# An antibody Fv on the surface of a bacterial mRNA interferase

The surface that this antibody covers on its target, a bacterial mRNA interferase, is assembled from several strands, a short helix and neighbouring loops. It is rich in arginine, with scattered acidic groups, a tryptophan and a proline. All structures and binding effects described here are computed, and none has been measured.

Target sequence: MKMKSDEPAEVRRGDILWINCDPSVGAEPRKTRTCLVVSNDLANRFGQAVTVIPTQRYSAERARRAYMVDLRGPRSDLPSARVANASMIMTYDRSRIAARAGRVSRETLRAVDSALALHLGIEAAREAG

Starting Fv: VH: QVELVQSGAEVKKPGESLKISCKGSGYNFKKDYVGWVRQAPGKGLEWMGEIYARLSVIEYSPSFQGQVTISADKSISTAYLQWSSLKASDTAMYYCARESGIIPGLLYWGQGTLVTVSS VL: DIALTQPASVSGSPGQSITISCTGTSSNIGGGWPVSWYQQHPGKAPKLMIYETSKRLSGVSNRFSGSKSGNTASLTISGLQAEDEADYYCSSINDSTDMFVFGGGTKLTVL

Modelled complex:
């Protein structure tokens, strides 16, 4: 028999995944939550891990923070309204991936790039804007 | 019209098991969280945890991890809160609640299920 | 463990204004955590009144207003009426755990 119809597709930059973030310490992401893939597709294809930023519940106060990216819009399978937190970059082993939850638009991914650059201190790209 | 309807009040003895329910209607039940809130008599509100029914992804508050089981049956749009062995300290009102899709906060609440566990 | 501190009770006379406080720290309320307010009449489920610190839900009287200064959020009820007698809870959402947090609650008595 063929594989199950819900077998996950290959992981790509811009995918939203349900990831088990535990065990965690302090301010690190906790529990199983949706996370946005930010690692490049070469790493995603051949690596044993994925680099992500967590999502969290939307609020206007959160969305105004420069390292937060508003994920509201036409999305399938995302729970509630979400923001992506580019200040909490995490690399997880692929075994932590529980399910796929969708993808972000190209426009949203560009906003994520800017938020990551800001957080990581990559000044040339941020200063040009 | 979004509505959350909970099962009726329960009177139990310590050591007994219990499963209470919360049925959602008026929205796509499986594509959003259903949360549980405890309120002990004369006390405040406590967040217990939530479930995303489509994938059975469950998040527990640390105080409740291992103390209760949250589950759902998405085919009948129903979430559950379950104890394998009740304690007198489990006496409380239990609410199910959910957010709207865009307003941060618990906009929709069930009517509550009073659980009384006599020592 | 995050604590949002509310006074246990407040009271006022009809027509007066009262304020209920919700105090956290610079790392939560003072750090931009969203604040919501719930009203709970006896025997009833809580009802969301204010979200995102100061936004009223549709159908909530403009006598209810929310604000925040420093580490303290406030719910102000002007023109106090008998039906305002209830318990009031502040709430927020923890940035790291993504979980709701409730204050201890405040009993409002209308004299």
């Amino acid at each position: 028999m063929k594989m199950k119809s819900d077998e996950p597709a290959e992981v790509r930059r811009g995918d939203i995944l349900w990831i088990n973030c535990d065990p965690s310490v302090g301010a690190e992401p906790r529990k199983t939550r949706t996370c946005l893939v930010v690692s490049n597709d070469l790493a995603n294809r051949f690596g044993q891990a994925v680099t992500v930023i967590p999502t969290q519940r939307y609020s206007a106060e959160r969305a105004r923070r420069a390292y937060m990216v508003d994920l509201r819009g036409p999305r399938s399978d995302l729970p509630s309204a979400r923001v992506a937190n580019a200040s909490m970059i995490m690399t997880y082993d692929r075994s932590r991936i529980a399910a796929r939850a969708g993808r972000v638009s190209r426009e949203t991914l560009r906003a994520v790039d800017s938020a990551l650059a800001l957080h990581l201190g990559i000044e040339a790209a941020r200063e040009a804007g | 019209q979004v509505e959350l309807v909970q099962s009726g009040a329960e009177v139990k003895k310590p050591g007994e098991s219990l499963k209470i329910s919360c049925k959602g209607s008026g929205y796509n039940f499986k594509k959003d969280y259903v949360g549980w809130v405890r309120q002990a008599p004369g006390k405040g509100l406590e967040w217990m945890g939530e479930i995303y029914a489509r994938l059975s992804v469950i998040e527990y508050s640390p105080s409740f991890q291992g103390q209760v089981t949250i589950s759902a049956d998405k085919s009948i749009s129903t979430a559950y809160l379950q104890w394998s062995s009740l304690k007198a300290s489990d006496t409380a009102m239990y609410y199910c609640a959910r957010e709207s899709g865009i307003i941060p906060g618990l906009l929709y609440w069930g009517q509550g299920t009073l659980v009384t566990v006599s020592s | 463990d995050i604590a949002l501190t509310q006074p246990a009770s407040v009271s006022g006379s009809p027509g007066q204004s009262i304020t209920i406080s919700c105090t956290g720290t610079s790392s939560n309320i003072g750090g931009g955590w969203p604040v919501s307010w719930y009203q709970q009449h006896p025997g009833k489920a809580p009802k969301l009144m204010i979200y995102e610190t100061s936004k009223r839900l549709s159908g909530v009287s403009n006598r209810f207003s929310g604000s925040k200064s420093g580490n303290t959020a406030s719910l102000t009820i002007s023109g106090l009426q008998a039906e305002d007698e209830a318990d009031y809870y502040c709430s927020s959402i923890n940035d790291s755990t993504d979980m709701f947090v409730f204050g201890g609650g405040t009993k409002l008595t209308v004299l």

Binder residues are marked HC for the heavy chain or LC for the light chain, and unmarked residues belong to the target. Numbering is sequential along each chain and follows no antibody scheme. Each variant is built from, and compared with, the working design, meaning the best one so far.

## The heavy-chain loops and the helix margin

HC Asp32Tyr probably brings a large gain in predicted affinity. In this CDR-H1 position, the aspartate only grazes target Ser80, and the tyrosine only grazes Pro79. Such light contacts do not explain the size of the effect, although removing a negative charge near the loop bearing Asp77 may help. The change enters the working design.

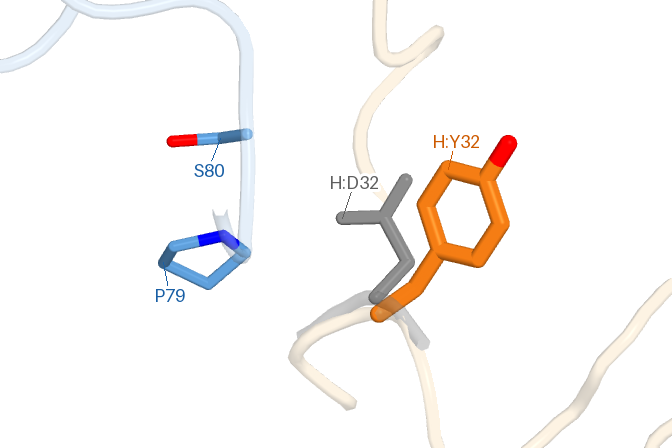
HC Asp32Tyr beside target Pro79 and Ser80, with the old side chain in gray, the new one in orange and target residues in blue. Each close-up shows one of several predicted models, with close polar atoms joined by dashes; the text goes by what most predictions agree on, which may be fewer bonds.

The HC Ile102Ser + LC Asp95Leu variant shows reduced predicted binding. In CDR-H3, serine replaces glancing contacts at Tyr58, Arg72 and Ala81 with a backbone hydrogen bond to Arg72. In CDR-L3, the aspartate has a hydrogen bond to Gln56 and a salt bridge to Arg62 of the helix. Leucine gives up both, instead resting against Arg62 and bonding to it through the backbone. The lost charge pair is a plausible cost, but either change could be responsible, and neither is kept.

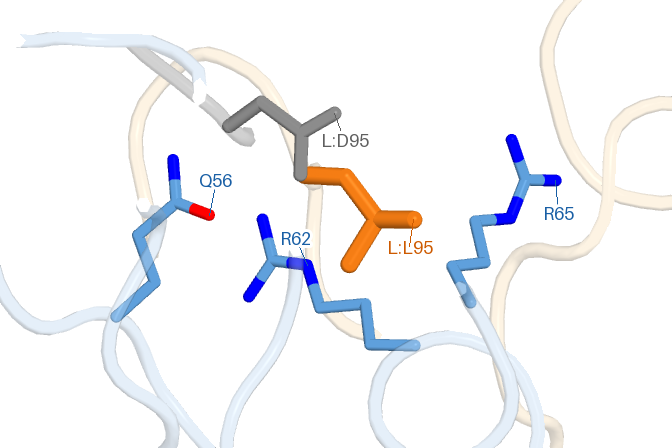
LC Asp95Leu with target Gln56, Arg62 and Arg65.

Carrying HC Gly101Gln, the binder is essentially unchanged in modelled binding. The CDR-H3 glycine brushes Ser80 and Ala81, whereas glutamine hydrogen-bonds to the backbone of Leu78. Its loop neighbours gain contacts with Arg72, Ser80 and Ala81, while packing at Ser59 and Arg62 is lost elsewhere. These shifts may cancel, and the working design stays as it is.

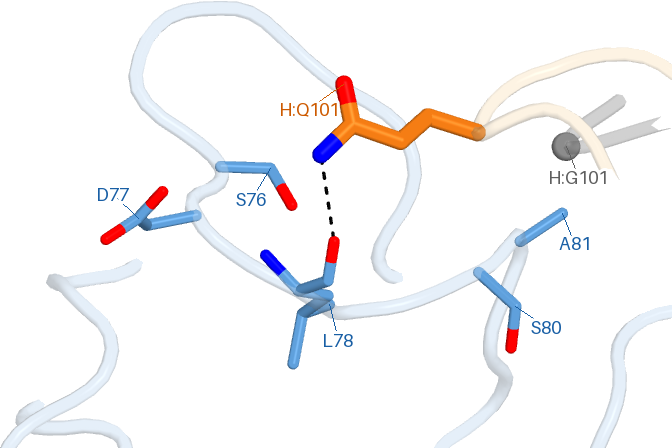
HC Gly101Gln beside target Ser76, Asp77, Leu78, Ser80 and Ala81.

HC Lys31Asn + HC Val57Phe, placed in the working design, shifts predicted binding unfavorably. The CDR-H1 lysine lies against Asp77, while asparagine merely skims Pro79. In CDR-H2, phenylalanine retains the valine's contacts with Trp18 and Thr32 and adds Ala98. Removing a positive charge beside Asp77 may outweigh the extra packing, or the ring itself may fit poorly. The pair is set aside.

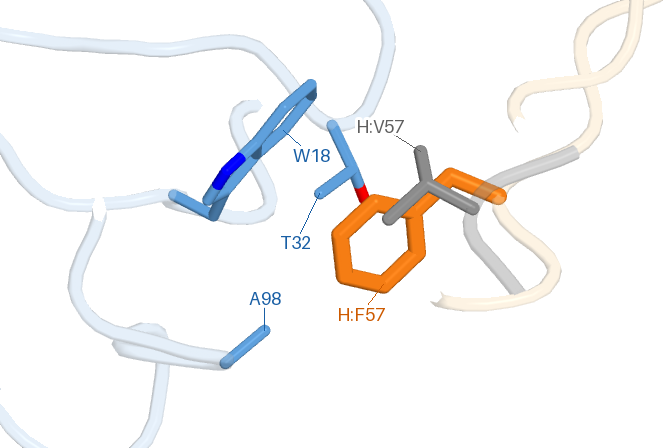
HC Val57Phe with target Trp18, Thr32 and Ala98.

LC Trp33Gly probably makes no real difference to computed affinity. This CDR-L1 tryptophan has only marginal contact with Glu61, Arg62 and Arg65, so it appears to contribute little despite its size. Glycine stays just within reach of Arg62. Nearby, LC Gly32 gains a backbone hydrogen bond to Ser59 as some packing at Ser59 and Arg62 disappears. The change is not adopted.

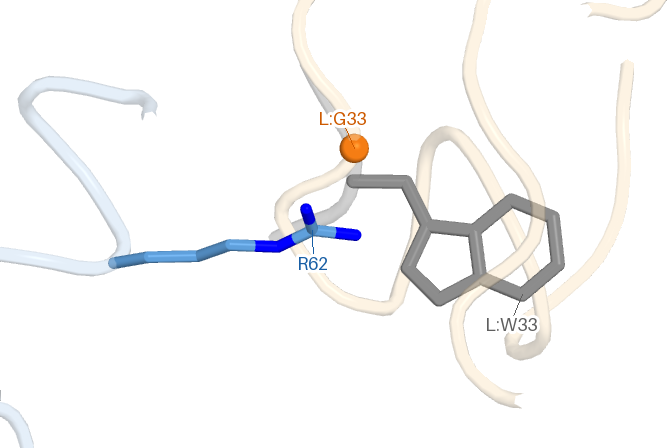
LC Trp33Gly beside target Arg62.

## The charged contacts at Arg62, Arg57 and Asp77

The LC Asp95Glu variant shows weaker binding in the model. The charge is preserved, but the longer side chain pairs with Arg65 and abandons Gln56 and Arg62. A new salt bridge from LC Asp98 to Arg62 apparently does not compensate. Both replacements at LC Asp95 lose the same two interactions, which suggests that the placement of the carboxylate matters. Aspartate stays.

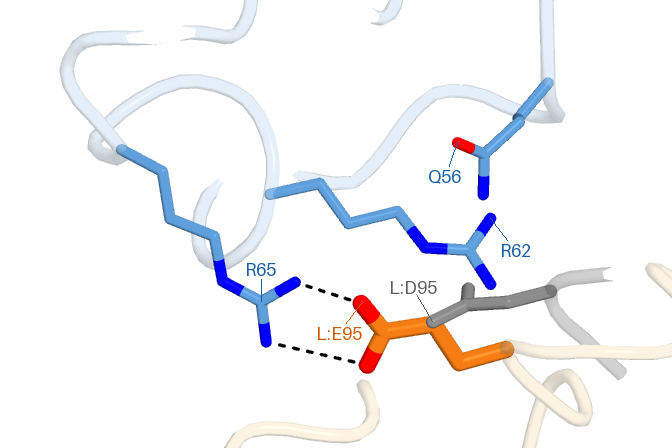
LC Asp95Glu with target Gln56, Arg62 and Arg65.

With HC Glu59Gln + HC Glu99Gln, the binder is predicted to be impaired relative to the working design. HC Gln59, in CDR-H2, keeps a hydrogen bond to the Thr32 backbone but loses packing against Lys31. In CDR-H3, HC Glu99 lies against Arg57 and forms a salt bridge with it, while the neutral amide offers only a hydrogen bond. Losing that ion pair is a likely cause, though the variant does not isolate it. Both glutamates are retained.

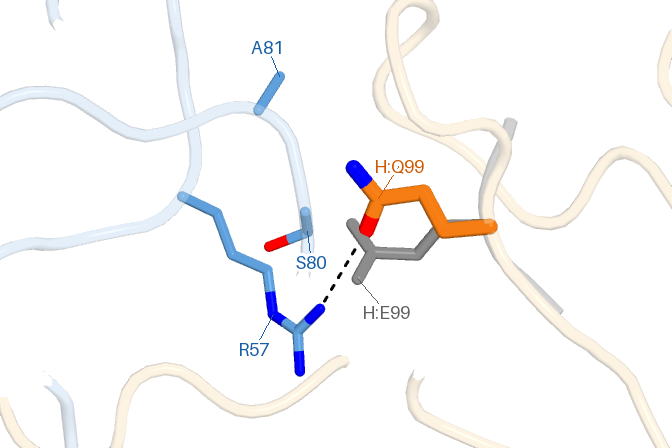
HC Glu99Gln with target Arg57, Ser80 and Ala81.

Introducing HC Lys31Asn + HC Arg54Lys lowers expected binding. Lysine preserves the salt bridge that the CDR-H2 arginine makes to Asp77. The asparagine again loses contact with Asp77, and only brushes Leu78 and Pro79. Two poorer variants now share HC Lys31Asn, which casts suspicion on it, although each includes another change. The working design stands.

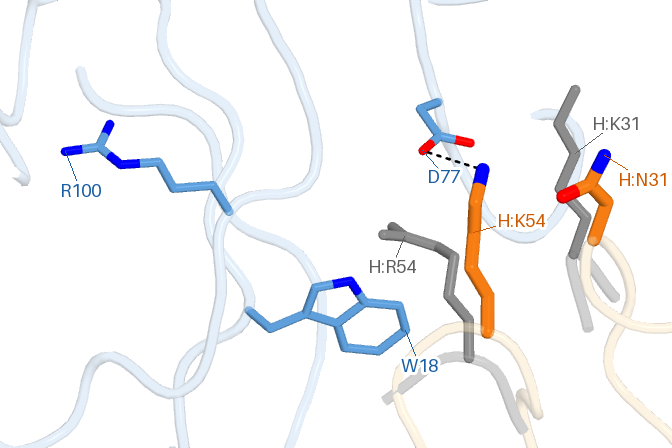
HC Lys31Asn + HC Arg54Lys with target Trp18, Asp77 and Arg100.

For LC Ile93Glu, the prediction is a probable loss of affinity. Both CDR-L3 residues pack against Arg57 and make a backbone hydrogen bond to Arg62, and glutamate adds a salt bridge to Arg62. The contacts therefore do not account for the loss. Stripping water from a carboxylate near other binder acids may cost more than the new pair returns. Isoleucine is kept.

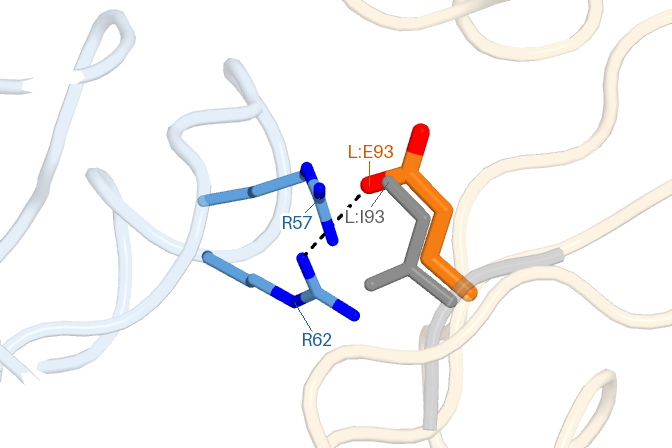
LC Ile93Glu with target Arg57 and Arg62.

The LC Phe100Glu variant shows reduced computed binding. The CDR-L3 ring rests against Arg57, a pairing that suits arginine's flat, positive head group. Glutamate, despite its complementary charge, finds no lasting contact with the target. LC Asp98 gains a salt bridge to Arg57, but this seems a poor substitute for the ring, and phenylalanine remains.

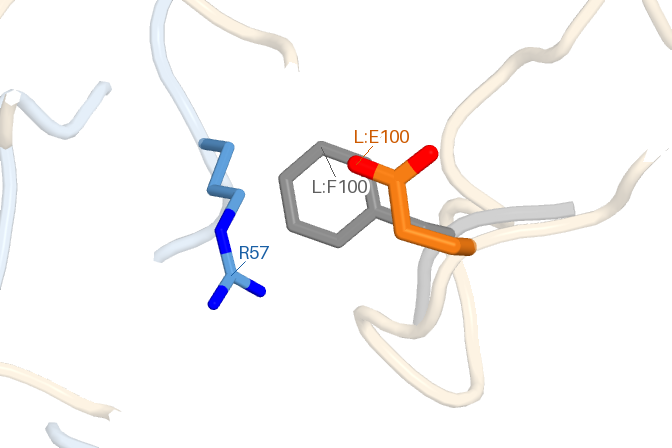
LC Phe100Glu beside target Arg57.

## The Trp18 patch and the rim of the interface

Carrying HC Tyr52Gly + HC Val57Pro, the binder is severely impaired in predicted binding. Tyrosine spans Trp18 and Pro79, while glycine makes no stable contact. Proline maintains the valine's packing at Trp18 and Thr32, but HC Leu55 comes away from Trp18 and Ala99. The missing ring, a CDR-H2 backbone reshaped by glycine and proline, or both could explain the result. Neither change is carried forward.

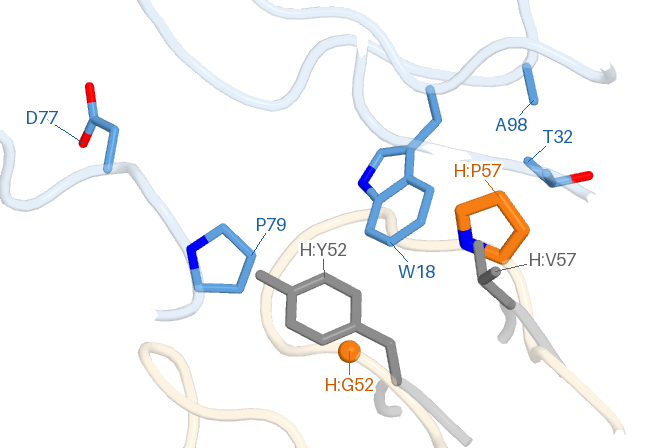
HC Tyr52Gly + HC Val57Pro with target Trp18, Thr32, Asp77, Pro79 and Ala98.

LC Pro34Asp, placed in the working design, shifts modelled binding favorably. The CDR-L1 proline sits against Ser59 and Arg62. Aspartate contacts Ser59 and Ala60 and hydrogen-bonds to the Ala60 backbone at the start of the helix. A helix's first turn exposes backbone NH groups that suit a short carboxylate, which may explain the benefit. CDR-H3 also gains contacts with Arg72 and Ser80, while LC Glu52 loses its own bond to Ala60. The change joins the working design.

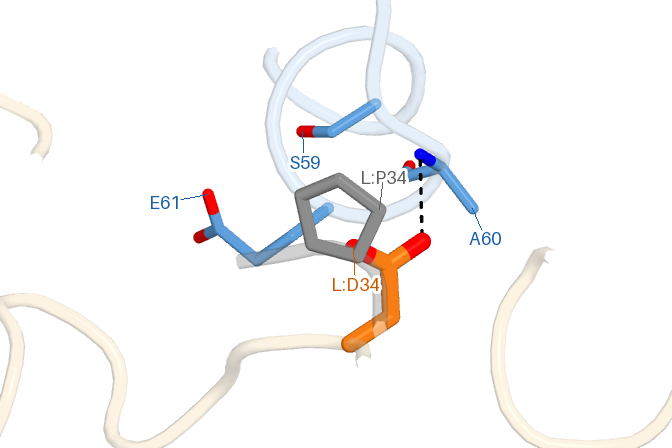
LC Pro34Asp with target Ser59, Ala60 and Glu61, the old binder overlaid on the new pose.

HC Gly101Gln + LC Trp33Gly probably gives a gain in predicted affinity. Glutamine again replaces faint contacts with a hydrogen bond to the Leu78 backbone. The light-chain position only grazes Glu61 before and after, while framework LC Lys68 gains packing against that residue. Each change is neutral alone in the earlier working design, so the gain may depend on their combination, on the neighbouring LC Asp34, or on both. The pair is adopted.

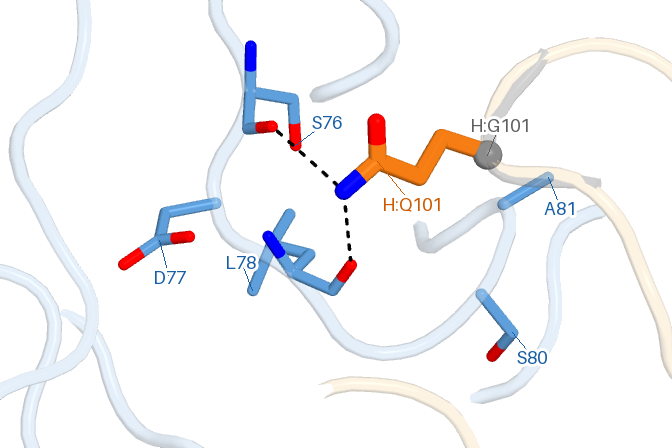
HC Gly101Gln with target Ser76, Asp77, Leu78, Ser80 and Ala81.

The HC Val57Asn variant shows about the same predicted binding as the working design. Asparagine gives up the valine's contact with Trp18, stays against Thr32 and adds a hydrogen bond to its backbone. The trade appears even, and valine is retained.

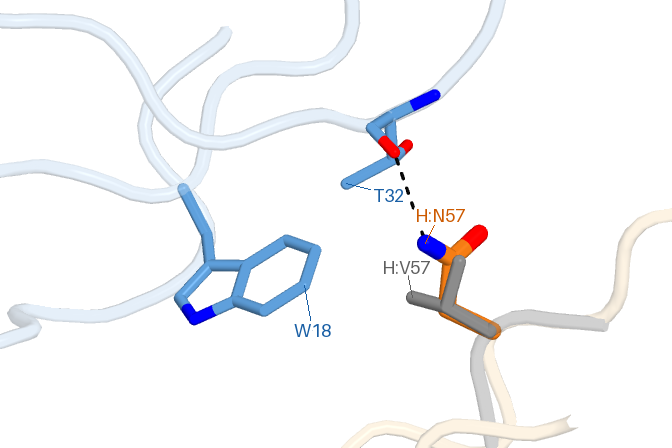
HC Val57Asn with target Trp18 and Thr32.

## The interface as a whole

The best design carries HC Asp32Tyr + HC Gly101Gln + LC Trp33Gly + LC Pro34Asp. It is predicted to bind far better than the starting Fv, and its interface is modelled with confidence.

Final Fv: VH: QVELVQSGAEVKKPGESLKISCKGSGYNFKKYYVGWVRQAPGKGLEWMGEIYARLSVIEYSPSFQGQVTISADKSISTAYLQWSSLKASDTAMYYCARESQIIPGLLYWGQGTLVTVSS VL: DIALTQPASVSGSPGQSITISCTGTSSNIGGGGDVSWYQQHPGKAPKLMIYETSKRLSGVSNRFSGSKSGNTASLTISGLQAEDEADYYCSSINDSTDMFVFGGGTKLTVL

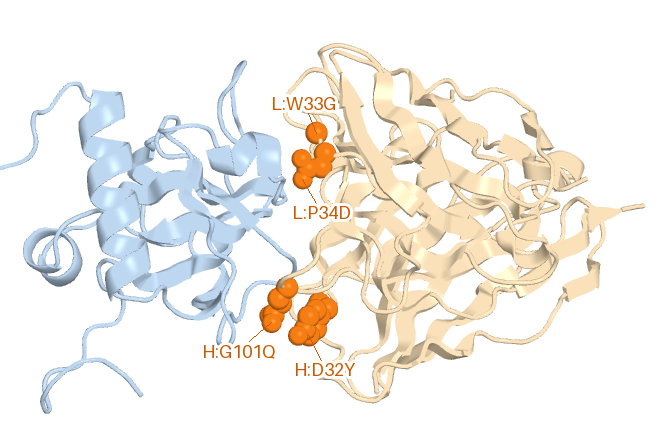
The whole final complex, with the target in pale blue, the binder in pale orange and side chains that differ from the start as orange spheres.

The predictions favor a binder that surrounds Arg57 with both charge and packing: acids at HC Glu50 and HC Glu99, hydrogen bonds from LC Asp98, and nonpolar side chains at LC Ile93 and LC Phe100. At the helix they favor short carboxylates, with LC Asp95 pairing with Arg62 and LC Asp34 meeting the backbone of Ala60 and Glu61, despite the latter's like charge. Tyrosine is strongly preferred to aspartate at HC position 32, and HC Gln101 with LC Gly33 is favored in a design that has LC Asp34.

Paired changes suggest, less firmly, keeping the aromatic HC Tyr52 across Trp18 and Pro79 and the positive HC Lys31 beside Asp77. HC position 57 accepts either valine or asparagine. The predictions argue against lengthening LC Asp95, neutralizing HC Glu59 and HC Glu99 together, combining HC Tyr52Gly with HC Val57Pro, or replacing the nonpolar neighbours of Arg57 with glutamate simply because the target is rich in arginine.